Designing a minibinder against a helix-turn-helix protein

Our target is a helix-turn-helix type 11 domain-containing protein from Actinomycetota.

Target sequence: MHDYRLIGAKEVASKLGVSKGTAYRIIRDLNADMEAEGKKTIPGKVDEGKFMLAYFADLPGRSAGDER

Starting minibinder: MTERERERERERQREEDARNYARAYGETLAILLAFLANKAGEPAEGAAGRRAAQLNDEEAEQIADSLQEILEDFREEFLQ

The predicted pose of the binder on its target:
């Protein structure tokens, strides 16, 4: 159980600076990952948390262990 | 980069976008068709049928809204 927000191609395209067509491909790929994890998805939309983790998780000091 | 090289790159990007839109629209439509087939008493087989069997009406409405958005995005970028 969690609160989550679904985002669409417009927001994905804006955040990544890509076309909406590319954003739909990215959403499809992320949802395939979620489905492989056993999670339900809505095509054309993606969980905001999944998206942010996938594309912004490598920021220094946050998402990977800080052994450096 | 020359103007002609820029034109070729824009054309490649449009072709990729067309493929991405077609894939997104087609996969989303298949799920809704399977949902409607279930409502008609003719359950669909395969992956789309399995997904549709797990949908409630609210989830199906969200998928229908997503399908409309994909079409609107495609129309704006390719038809206007």
């Amino acid at each position: 159980m969690h609160d989550y927000r679904l985002i669409g191609a417009k927001e994905v395209a804006s955040k990544l600076g890509v076309s909406k067509g590319t954003a739909y491909r990215i959403i499809r790929d992320l949802n395939a990952d979620m489905e492989a994890e056993g999670k339900k998805t809505i095509p054309g939309k993606v969980d905001e948390g999944k998206f942010m983790l996938a594309y912004f998780a490598d920021l220094p000091g946050r998402s990977a262990g800080d052994e450096r | 980069m020359t103007e002609r090289e820029r034109e070729r790159e824009r054309e490649r990007q449009r072709e990729e976008d067309a493929r991405n839109y077609a894939r997104a629209y087609g996969e989303t439509l298949a799920i809704l068709l399977a949902f409607l087939a279930n409502k008609a008493g003719e359950p669909a087989e395969g992956a789309a049928g399995r997904r549709a069997a797990q949908l409630n009406d609210e989830e199906a409405e969200q998928i229908a809204d997503s399908l409309q958005e994909i079409l609107e995005d495609f129309r704006e970028e390719f038809l206007q």

Every structure and binding effect here is predicted by a model, and none is an experimental finding.

We begin with D17Y/N20H, in the binder's first helix, which ranks far lower than the start. Originally, D17 hydrogen-bonds to target S19, and N20 to the backbone of target G21. The mutant cannot be placed reliably, but both original residues lie against that glycine, so rings may simply not fit. The start remains the current lead.

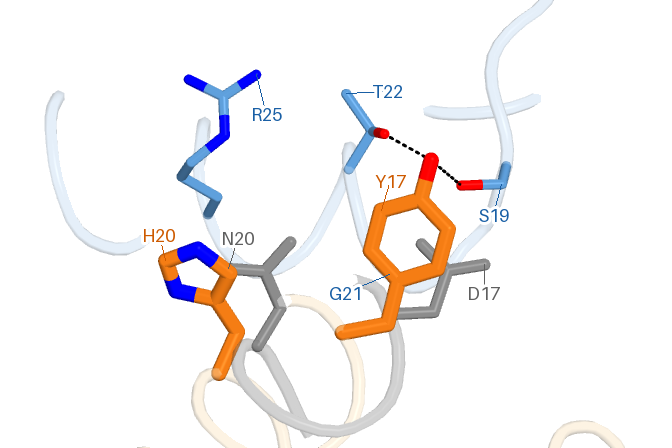
D17Y/N20H beside target S19, G21, T22 and R25, with old side chains gray, new ones orange and target residues blue. Only one of the repeated predictions is pictured each time, with dashes for its possible hydrogen bonds; the text counts only contacts that most of the models share.

E59Q/E69P, in the third helix, is predicted to weaken binding greatly. Binder E59 and E69 give up their salt bridges to target K40 and K45, and binder I63 comes away from target I42. Proline may also distort the helix, so we cannot blame charge alone.

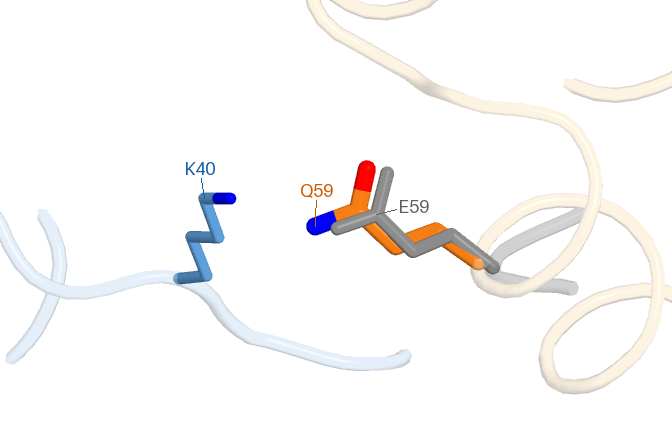
E59Q near target K40, with the old binder laid onto the new pose.

With E27Q/Q62E, the modelled interaction gets weaker. Glutamine at 27, in the first helix, cannot keep the salt bridge to target R28, while position 62 still rests on target I42. The cost could come from the lost bridge or from placing a charge beside isoleucine.

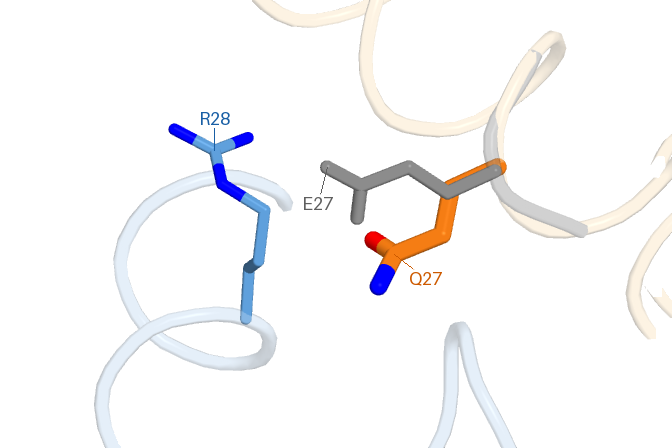
E27Q beside target R28.

Next is Y21S/Q54E, which ranks about the same and is not kept. Serine gives up most of the tyrosine's packing against target K20, G21 and Y24, while position 54, in the second helix, only grazes target K40 either way. The contacts do not explain why so little changes.

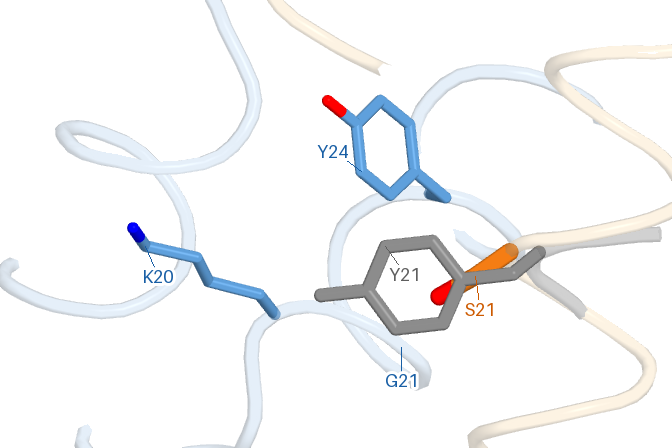
Y21S with target K20, G21 and Y24.

D73N/L79F, late in the third helix, is favored by the calculation and becomes the current lead. Asparagine loses the salt bridge to target K20, keeps the hydrogen bond to target Y24 and now lies against target K10. Position 79 makes no lasting contact before or after, so D73N seems the likelier cause, though neither is tested alone.

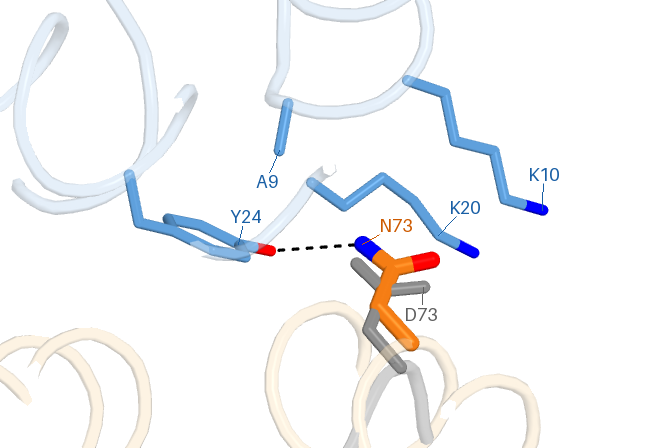
D73N among target A9, K10, K20 and Y24.

In the second helix, R51K/Q54A leaves predicted binding essentially unchanged. Lysine preserves the salt bridge to target E35 but drops the hydrogen bonding to target T41, while the backbone of binder A54 bonds to target K40. Those changes may offset each other, and we keep the current lead.

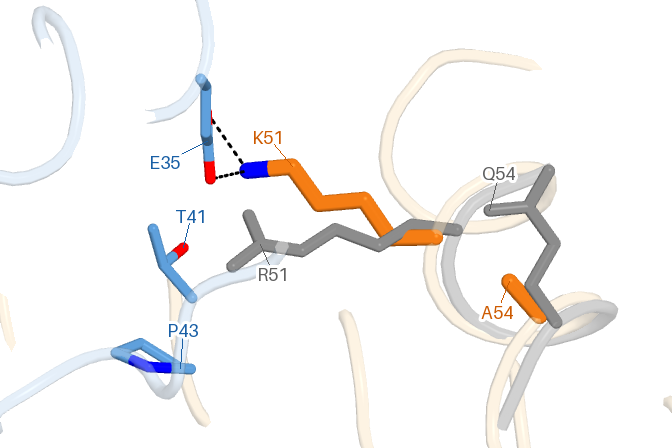
R51K/Q54A with target E35, T41 and P43.

E59V/E69W is strongly disfavored by the calculation. Hydrophobic side chains replace the glutamates that pair with target K40 and K45. No dependable pose emerges, so we can only infer that the lysines miss their partners or that tryptophan is too bulky.

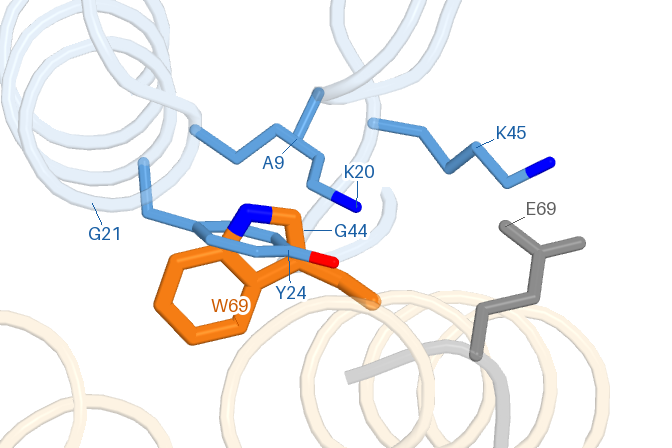
E69W laid onto the earlier design's pose, near target Y24, G44 and K45.

Now take R23E/N73D, which is predicted to impair binding. In the first helix, position 23 trades a like-charge encounter with target R28 for a salt bridge. Position 73 regains its bridge to target K20 but leaves target K10. The charges look well matched, so perhaps losing asparagine outweighs them.

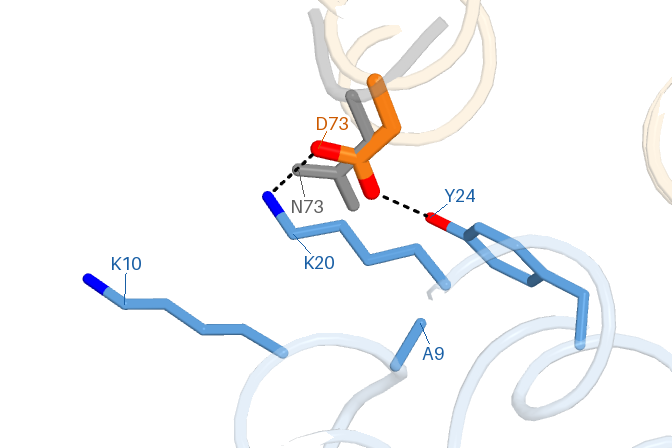
N73D among target A9, K10, K20 and Y24.

R23I/E77D is predicted to strengthen binding, and both substitutions join the current lead. Isoleucine leans on target R28 without arginine's positive charge. In the third helix, the shorter D77 forms a salt bridge to target K20, which E77 only brushed. Either could help, even though binder E27 loses its bridge to target R28 and binder Y21 its packing against target K20.

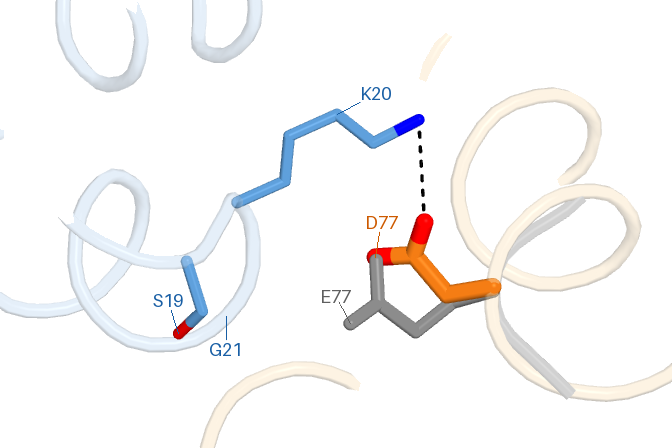
E77D beside target S19, K20 and G21.

With T28A/Q62M, the ranking hardly moves, and the current lead stays. Alanine still meets target P43, and methionine still meets target I42. Extra packing appears along the binder's first helix without evident benefit. This target loop seems to accept some variety in its neighbors.

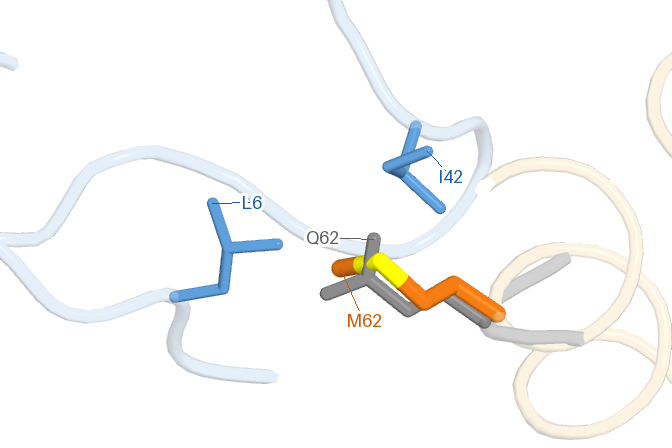
Q62M with target L6 and I42.

Y21F/E27Q makes little difference to the modelled interaction and is set aside. Phenylalanine covers target G21 and Y24 and reaches target K20, suggesting that the hydroxyl is dispensable. Binder E27 is already only marginally in contact with target R28, so this time glutamine has no bridge to break.

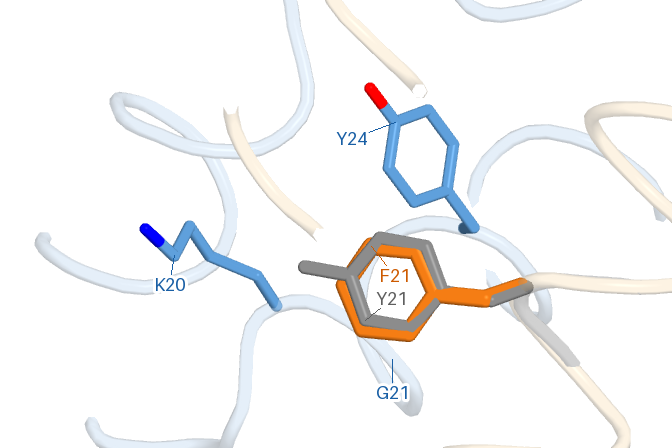
Y21F with target K20, G21 and Y24.

For Q62Y/N73E, the modelled interaction gets much weaker. Tyrosine maintains contact with target I42. Glutamate at 73 loses asparagine's contact with target K10 and the hydrogen bond it now makes to target K20, and binder E76 loses its salt bridge to target K10. That disruption is a plausible cause, though bulk at 62 may contribute.

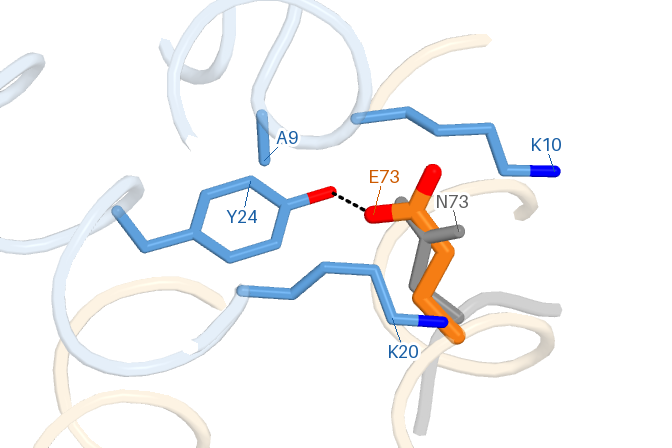
N73E among target A9, K10, K20 and Y24.

R51H/E69D ranks about level with the current lead and is not adopted. Histidine holds on to the backbone of target T41 but loses the bridge to target E35. The shorter D69 scarcely reaches target K45, yet binder D65 takes over that salt bridge, which may compensate.

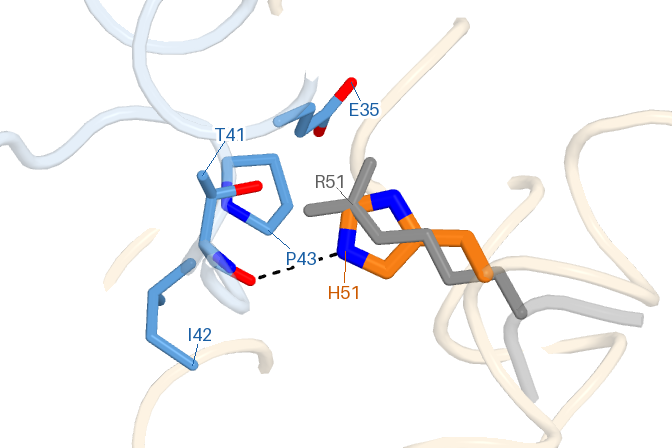
R51H with target E35, T41, I42 and P43.

D17T/N73Y is predicted to impair binding severely. Threonine loses the aspartate's hold on target S19 and G21, and binder Q13 loses its hydrogen bonds to target S19 and T22. Tyrosine spreads across target A9, K10, K20 and Y24, but without asparagine's hydrogen bonds. Broader packing apparently cannot replace these polar contacts.

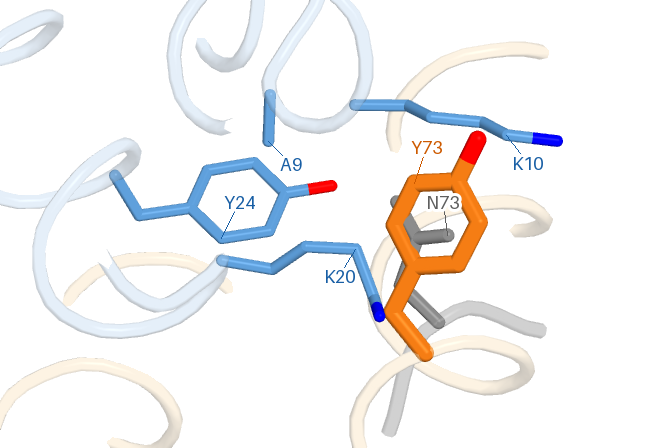
N73Y among target A9, K10, K20 and Y24.

The calculation has no real preference for I23Q/E27W, so the current lead stands. Glutamine hydrogen-bonds to target R28 where isoleucine packed against it, and tryptophan merely skims target P43. Binder Q13 again loses its hydrogen bonds, which suggests that they are not essential.

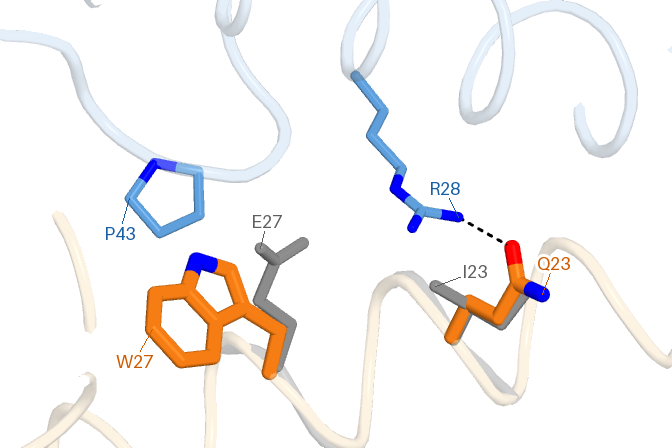
I23Q/E27W beside target R28 and P43.

E27R/I31V, in the first helix, leaves predicted binding about where it was and is not kept. Arginine lies against target R28 despite their like charges, and valine loses a faint contact with target P43. A new hydrogen bond from binder N20 to target R28 may help balance the repulsion.

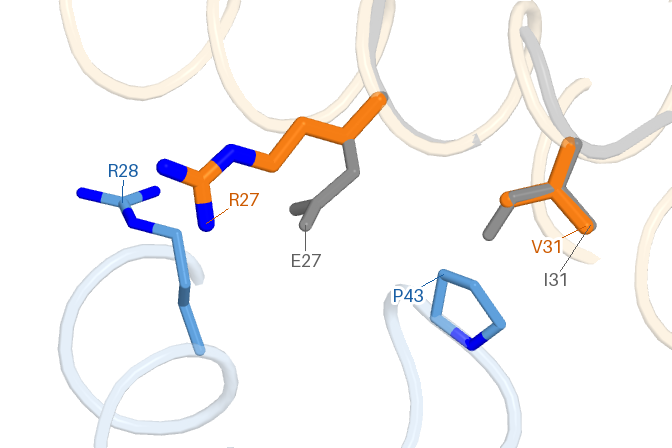
E27R/I31V beside target R28 and P43.

The best design overall carries R23I/D73N/E77D/L79F. It ranks far higher than the start, and its interface is predicted with confidence.

Final sequence: MTERERERERERQREEDARNYAIAYGETLAILLAFLANKAGEPAEGAAGRRAAQLNDEEAEQIADSLQEILENFREDFFQ

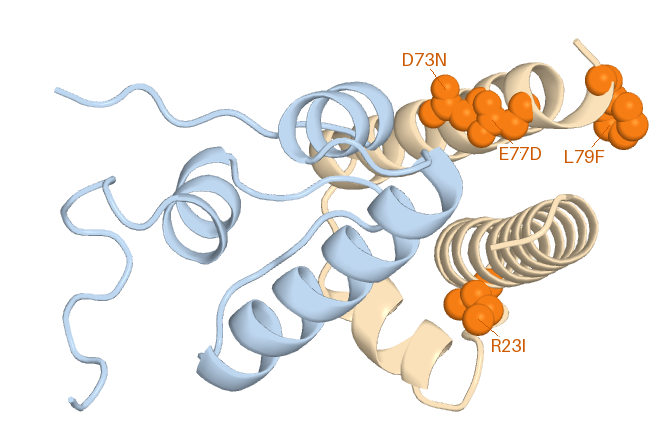
The final complex, with the target pale blue, the binder pale orange and side chains that differ from the start as orange spheres.

So what does this target want? Substitutions always come in pairs here, so the lessons for single positions are inferences. The predictions favor a third helix that offers acids to the target's lysines: E59 to K40, E69 or a nearby acid to K45, E76 to K10 and K20, and D77 to K20. Amid those charges, they favor a neutral asparagine at binder position 73, hydrogen-bonded to target K20 and Y24.

On the first helix, they favor compact, polar D17 and N20 against target S19 and G21, and an uncharged residue at 23 facing target R28. Binder A24, I63 and I70 supply nonpolar packing against target Y24, I42 and P43, though they are never varied. Binder positions 21, 51 and 54 appear tolerant, as does 27 once its salt bridge is gone.

The predictions argue against rings at binder positions 17 and 20, against exchanging N73 for an acid or a tyrosine, and against stripping the acids from 59 and 69 together, at least with proline or tryptophan at 69.